Side-chain changes in a minibinder against a Panacea domain protein

Our target is the antitoxin SocA-like Panacea domain-containing protein from the Burkholderia cepacia complex.

Target sequence: MFPHLYNARKALDATAYLMNQAGGAMRLTVLERLLYLAERESFKSSGLPLTGDNLVSFENGPALWHTHQRLVGEVPDWRSLMSNLPDRYVAMRQKLMPEKWEPYFERHTVLSRADVNVLQSVWGDYGELPVPRLIEAVQSECKEWDPASDETTISHKQLFRALEFSPAEIEGVLIQLEEIDSLNQLTAESAS

Starting binder: GAEREADAAADLAVLRQLLDEAERTGDEDVVVSAFKVFMAMSKKGFLPPEDSRERLRALLKKARETNPDFEDYLRDFLEAESALLQ

Computed backbone of the complex, before any changes:
């Protein structure tokens, strides 16, 4: 467990990226699966997290825990930025100007180029699938997901085994995550 | 196929609920939400029924009377509608 690994600003910017690709509104279940796939792809491609969120098994698929809490309003941090719509849709509150969105990310986002590449890849592979196809794809691809669980933690070790990392790679990435967590803890304590 | 039809029906149900609320309350944030659901449908190639499109158009035009930011929303709505009708 890495209590200081979560980067809420990167999670918000990743959410905004996917929401913009969708036109400004989308089903919560779609958004959560795409965000999970992006976290997974970030680890697969670079050994580094996109958001650093905790991973969780829900009944119909895996998700990002702290991001989920913000999306459903259990944590109010995104209330001024996101709207919860009927039938579990979500929308961005801010005005979206598609022709201006790319310059916004280049100037105002905390997403790295590698982060954007991961999000672009995930959108290209999954973003336009019909909802049942996306759910099926996530459930078949994500071996770390436990279909018998609801709100049960997926450890990072379980994810890395599902990604077929060697034992040495798993140990190395876990050490790296602990170092990032410790650094983030020191930074947060200094800012308070 | 059936999966696309189900997606379209679910999106339309949300759009209609937001249109009902926007007409009842006059809340500009709800009008923007309805607009964004329409744009999401448009990106999928789903054309909402004419009655729903007319309701959204009317709400956008009314909001523009007091908030010029809605000029951009109305323009984008009309462009997306035109593209879907082709």
């Amino acid at each position: 467990m890495f209590p200081h690994l979560y980067n809420a600003r990167k999670a918000l910017d990743a959410t905004a990226y996917l929401m913009n690709q969708a036109g400004g509104a989308m089903r919560l279940t779609v958004l959560e699966r795409l965000l999970y796939l992006a976290e997974r792809e970030s680890f697969k491609s670079s050994g580094l997290p996109l958001t650093g969120d905790n991973l969780v098994s829900f009944e119909n698929g895996p998700a990002l825990w702290h991001t989920h809490q913000r999306l459903v309003g259990e944590v109010p941090d995104w209330r001024s930025l996101m709207s919860n719509l009927p039938d579990r849709y979500v929308a961005m509150r801010q005005k979206l100007m598609p022709e201006k969105w790319e310059p916004y990310f280049e100037r105002h986002t905390v997403l790295s180029r590698a982060d954007v590449n991961v999000l672009q890849s995930v959108w290209g592979d999954y973003g336009e699938l019909p909802v049942p196809r996306l759910i099926e794809a996530v459930q078949s691809e994500c071996k770390e997901w436990d279909p018998a669980s609801d709100e049960t933690t997926i450890s990072h070790k379980q994810l890395f085994r599902a990604l077929e990392f060697s034992p040495a790679e798993i140990e190395g990435v876990l050490i790296q995550l602990e170092e990032i967590d410790s650094l983030n803890q020191l930074t947060a304590e200094s800012a308070s | 196929g059936a999966e696309r039809e189900a997606d379209a029906a679910a999106d339309l149900a949300v759009l209609r609920q937001l249109l009902d609320e926007a007409e009842r309350t006059g809340d500009e944030d709800v009008v923007v939400s309805a607009f964004k659901v329409f744009m999401a449908m448009s990106k999928k190639g789903f054309l909402p029924p004419e009655d729903s499109r007319e309701r959204l158009r009317a709400l956008l035009k009314k909001a523009r009377e007091t908030n010029p930011d809605f000029e951009d929303y109305l323009r984008d709505f009309l462009e997306a509608e035109s593209a879907l009708l082709q």

Every structure here, and every rise, fall or lack of change in binding, is computed rather than measured.

We begin with K36N, A40F and K43Q, all in the binder's second helix. The bottom line is much poorer predicted binding. In the starting design, K36 lies against target G24 and hydrogen bonds to the backbone of M92 and Q94, A40 grazes target A22, G23 and A25, and K43 rests on G23. The variant cannot be placed reliably on the target. A phenyl ring may be too bulky at position 40, but we cannot separate the three changes.

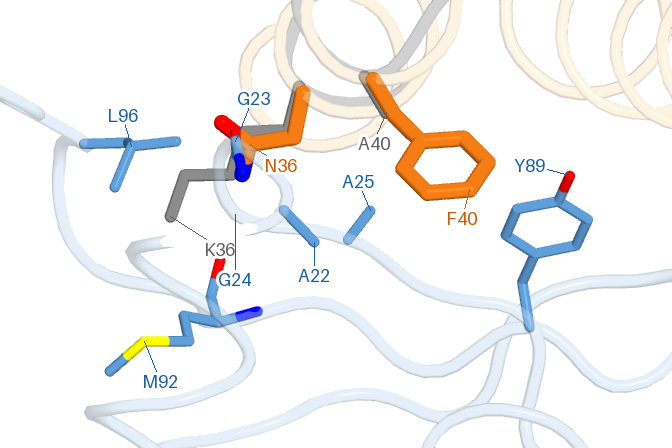
K36N and A40F near target A22, G23, G24, A25 and M92, with old side chains gray, new ones orange and target residues blue. Throughout, dashed lines are the polar contacts of just the one model drawn; the description keeps to bonds found in a majority of the models.

A10V, in the first helix, renders the binder less potent in the prediction. Alanine only brushes target R27 and Y89, whereas valine presses against R27. Meanwhile, binder D11 stops packing against target Y89, and binder Q17 loses its hydrogen bond to target D87. The branched side chain may nudge the helix out of place.

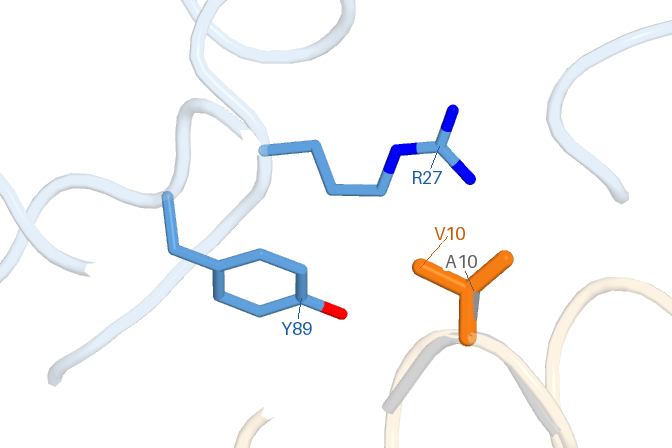
A10V beside target R27 and Y89.

Now we evaluate K36S, and the result is a tighter predicted binder than the starting design. Serine keeps the contact with target G24 but gives up the lysine's backbone hydrogen bonds, and binder D72 loses its salt bridge to target K95. Those losses do not explain a gain, though lysine's charge may be unwelcome near target R93 and K95. This variant becomes the incumbent.

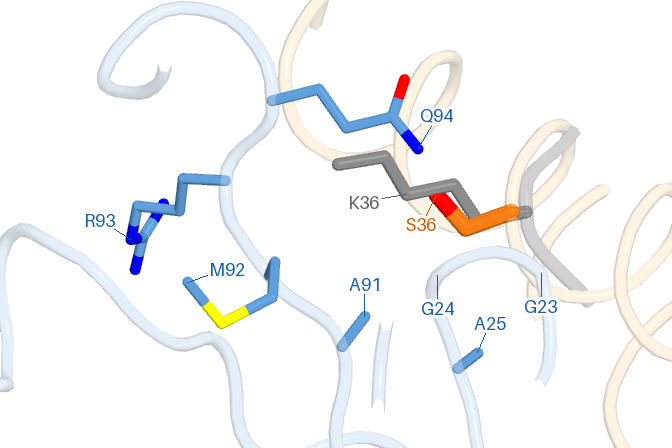
K36S among target G24, M92, R93 and Q94.

The bottom line on E3D, D29E and S36N together is far poorer predicted binding. In the first helix, the shorter D3 still touches target P130 and P132 but no longer reaches R133. E29 preserves a salt bridge to target R93, and N36 adds a hydrogen bond to the backbone of M92. Elsewhere, binder K43 gains a bond to the target's Q21 backbone, while binder V14 and M39 lose packing. The shortened reach at position 3 is a suspect, though it is not tested alone.

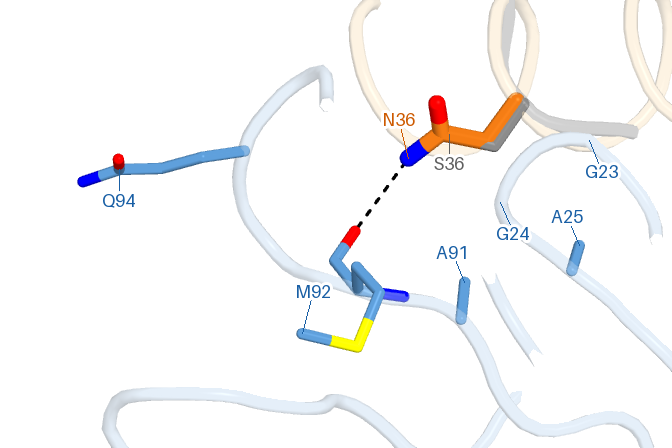
S36N near target G24, M92 and Q94.

A13N makes the binder more potent, by the model's estimate. Alanine at this first-helix position has no lasting contact with the target. Asparagine can donate a hydrogen bond, and it finds an acceptor in target D87, on a loop that binder Q17 already engages. That added bond plausibly explains the gain, and the incumbent now carries S36 and N13.

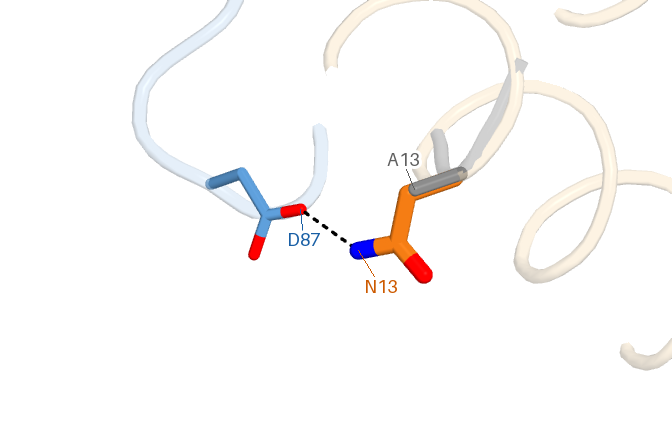
A13N beside target D87.

With S52D, we get a binder predicted to be about as tight as the incumbent. Position 52 is in the third helix, and neither serine nor aspartate makes steady contact with the target. The new charge apparently has little to act on, and we keep serine.

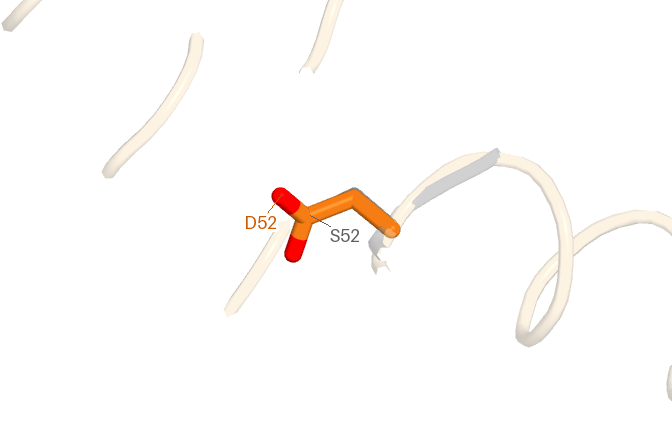
S52D, with no target residue close enough to be drawn.

For L18Y, the bottom line is much poorer predicted binding. In the incumbent, this first-helix leucine sits against target L85 and P86, a natural nonpolar pairing. With tyrosine, no dependable binding arrangement emerges. The likely reading is that the patch cannot accommodate a larger, rigid ring tipped with a hydroxyl.

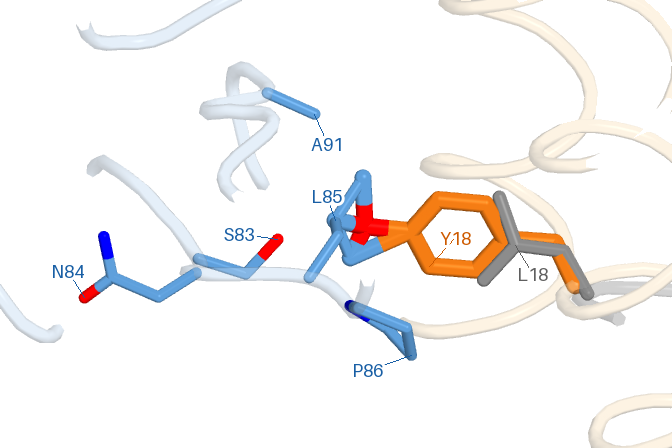
L18Y near target S83, L85 and P86.

Q17N, S36N and Y73F together render the binder far less potent in the model. The shorter N17 loses the hydrogen bond to target D87 and only skims P86. N36 again bonds to the target's M92 backbone, while F73, in the fourth helix, loses the tyrosine's contact with target Q94. Binder D7 also lets go of target V131, and binder D11 loses its backbone hydrogen bond with Y89. The first helix seems to loosen along its length, but no single change can be blamed.

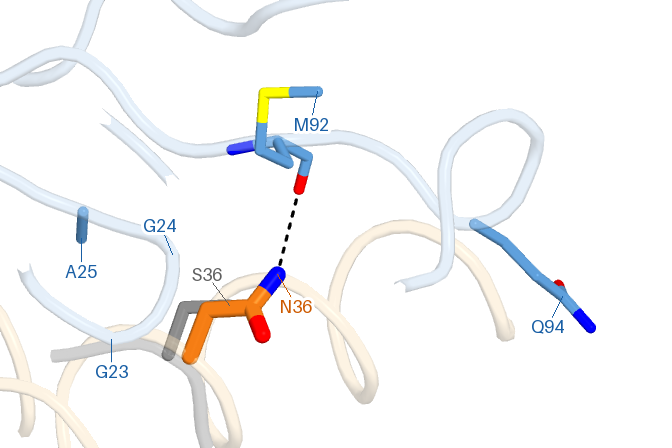
S36N with target G23, G24, A25 and M92.

Next we evaluate N13A, S36N and V37M, and the variant is predicted to bind about as tightly as the incumbent. Position 13 gives up its hydrogen bond to target D87, and N36 makes its bond to the M92 backbone. In the second helix, V37 only grazes target A25 and L85, whereas methionine reaches Y89. Neighbouring packing shifts too, with binder A40 gaining target A25 and binder S33 losing L85. Gains may offset losses here, and N36 is evidently tolerable in some company. The incumbent stays.

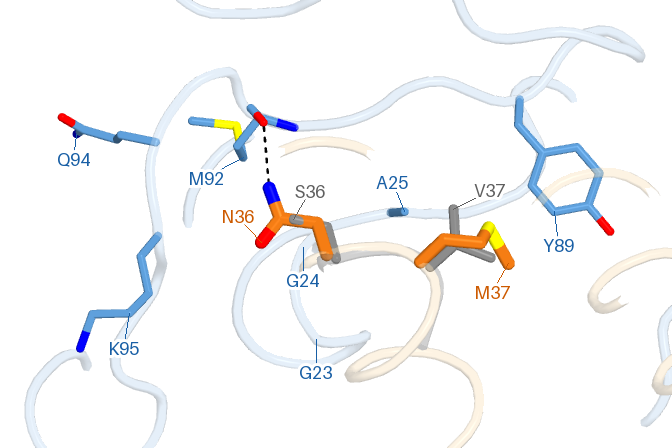
S36N and V37M near target G24, A25, Y89 and M92.

The bottom line on E3R, D7H and V14P is a large drop in predicted binding. In the incumbent, E3 and D7 form salt bridges with target R133 and R27 respectively, D7 also bonds to the V131 backbone, and V14 nestles against target P86, D87 and Y89. The variant has no trustworthy placement. Each change could contribute: arginine brings positive charge toward an arginine, histidine removes an acid, and proline tends to break a helix.

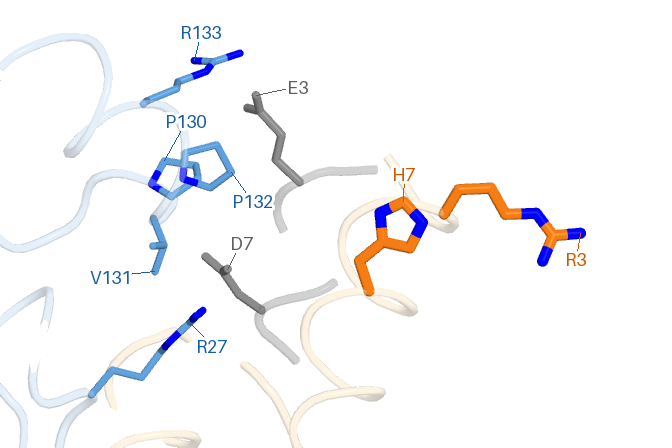
D7H and E3R near target R27, V131, P132 and R133, with the variant laid onto the earlier design's pose.

V37Q leaves the binder much less potent, according to the prediction. Valine's contact with target A25 and L85 is light, yet with glutamine the model cannot settle on a complex. Since the similarly long methionine is tolerated alongside other changes, polarity is a likelier problem than length. An amide on this nonpolar patch would probably shed water without finding hydrogen-bond partners.

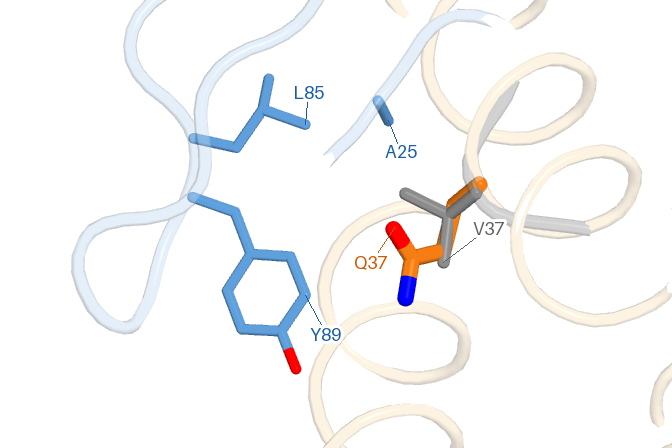
V37Q near target A25, L85 and Y89, with the variant laid onto the earlier design's pose.

When the change is N13K, the predicted binding is about as tight as the incumbent's. Lysine replaces the hydrogen bond to target D87 with a salt bridge, and binder S36 gains contact with target A25. However, binder Q17 loses its own bond to D87, and binder D11 loses its packing against Y89. Either donor seems to serve at position 13, and we keep asparagine.

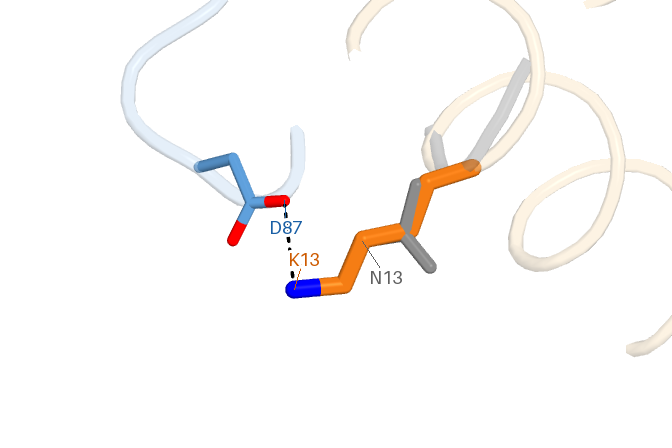
N13K beside target D87.

For D7K, D11T and L18Q, the bottom line is far poorer predicted binding, with no credible complex. Lysine puts a positive charge where D7 pairs with target R27. Threonine replaces an aspartate that both hydrogen bonds to and lies against target Y89. Glutamine brings a polar group to the L85 and P86 patch. All three look unfavorable, but their effects cannot be untangled.

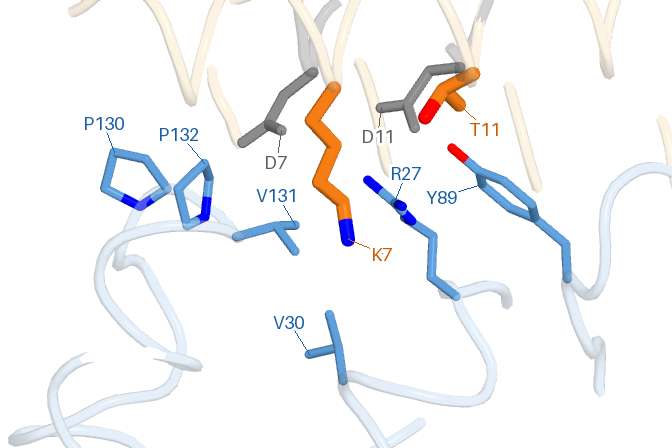
D7K and D11T near target R27, Y89 and V131, with the variant laid onto the earlier design's pose.

E3Y renders the binder much less potent in the calculation. Glutamate lies against target P132 and forms a salt bridge with R133, while tyrosine merely brushes P130. The binder shifts, gaining a salt bridge from D11 to target R27 among other contacts, but D7 loses its hold on V131 and D11 its backbone bond with Y89. This single change suggests that E3 helps position the whole first helix.

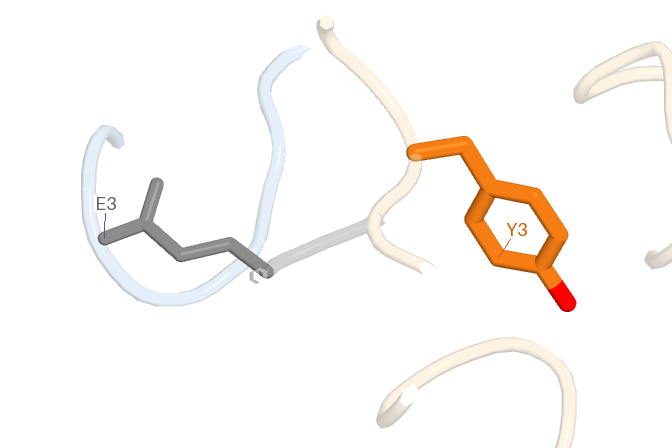
E3Y, with the old binder laid onto the new pose and no target residue close enough to be drawn.

Now we evaluate R16Q, S36F and V37I, which give a tighter predicted binder than the incumbent. Position 16 has no steady target contact before or after. Where serine touches only target G24, F36 spreads across G24, M92, Q94 and K95. I37 turns valine's glancing contact into packing against target A25, L85 and Y89. Binder A40 and Y73 gain contacts too, although binder D29 loses its salt bridge to target R93 and binder R75 comes near the like-charged K95. Fuller nonpolar packing is the likely benefit, but the credit belongs to the set. All three changes pass into the new incumbent.

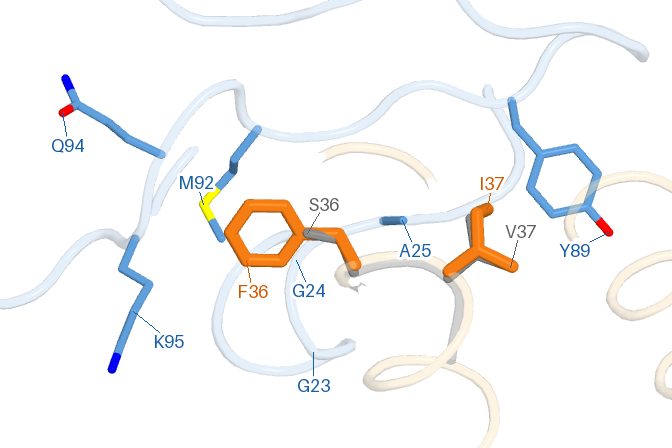
S36F and V37I among target G24, A25, Y89, M92, Q94 and K95.

The bottom line on L19I, S42A and D72S is that predicted binding is essentially unaffected. Positions 19 and 42 make no steady target contact in either form. In the fourth helix, position 72 trades a salt bridge with target K100 for a hydrogen bond to K95. That looks like a roughly even exchange, and the incumbent stands.

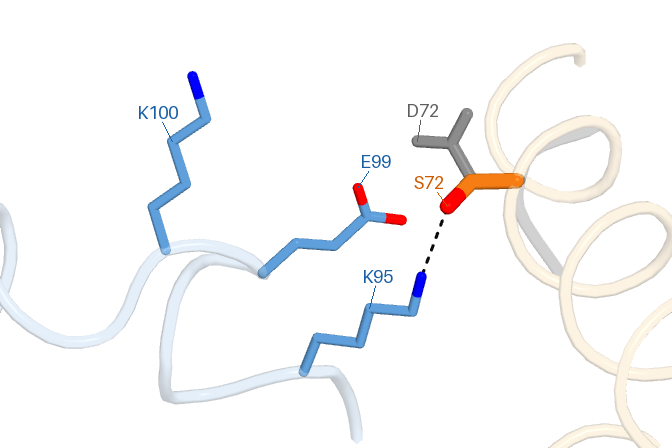
D72S near target K95, E99 and K100.

The best design overall differs from the start by A13N, R16Q, K36F and V37I. It is predicted to bind far better, with a confidently modelled interface.

Final binder: GAEREADAAADLNVLQQLLDEAERTGDEDVVVSAFFIFMAMSKKGFLPPEDSRERLRALLKKARETNPDFEDYLRDFLEAESALLQ

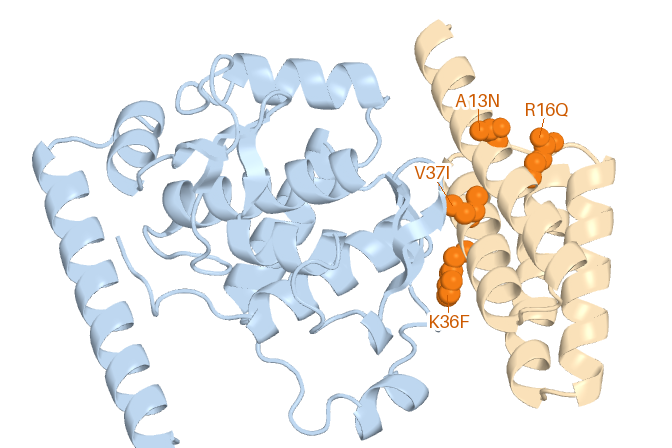
The whole final complex, with the target pale blue, the binder pale orange and the side chains that differ from the start as orange spheres.

So what does this target want? Along the binder's first helix, the predictions favor glutamate at 3 for target R133, aspartate at 7 for the V131 backbone, and aspartate at 11 for Y89. They favor hydrogen-bond donors at 13 and 17 for target D87, with valine at 14 and leucine at 18 covering the stretch from L85 to Y89. Of these, only positions 3, 13 and 18 are tested alone.

In the second helix, they favor phenylalanine at 36, lying between target G24 and the M92 to K95 stretch, together with isoleucine at 37 against A25, L85 and Y89. The fourth helix meets target K95 and K100 with D72, Y73 and D76, although position 72 appears to tolerate serine.

The predictions argue against valine at 10, tyrosine at 3 or 18, and a polar side chain such as glutamine at 37. With less certainty, because these changes come in groups, they also discourage positive charge at 3 or 7, proline at 14, a shorter side chain at 17, and bulk at 40.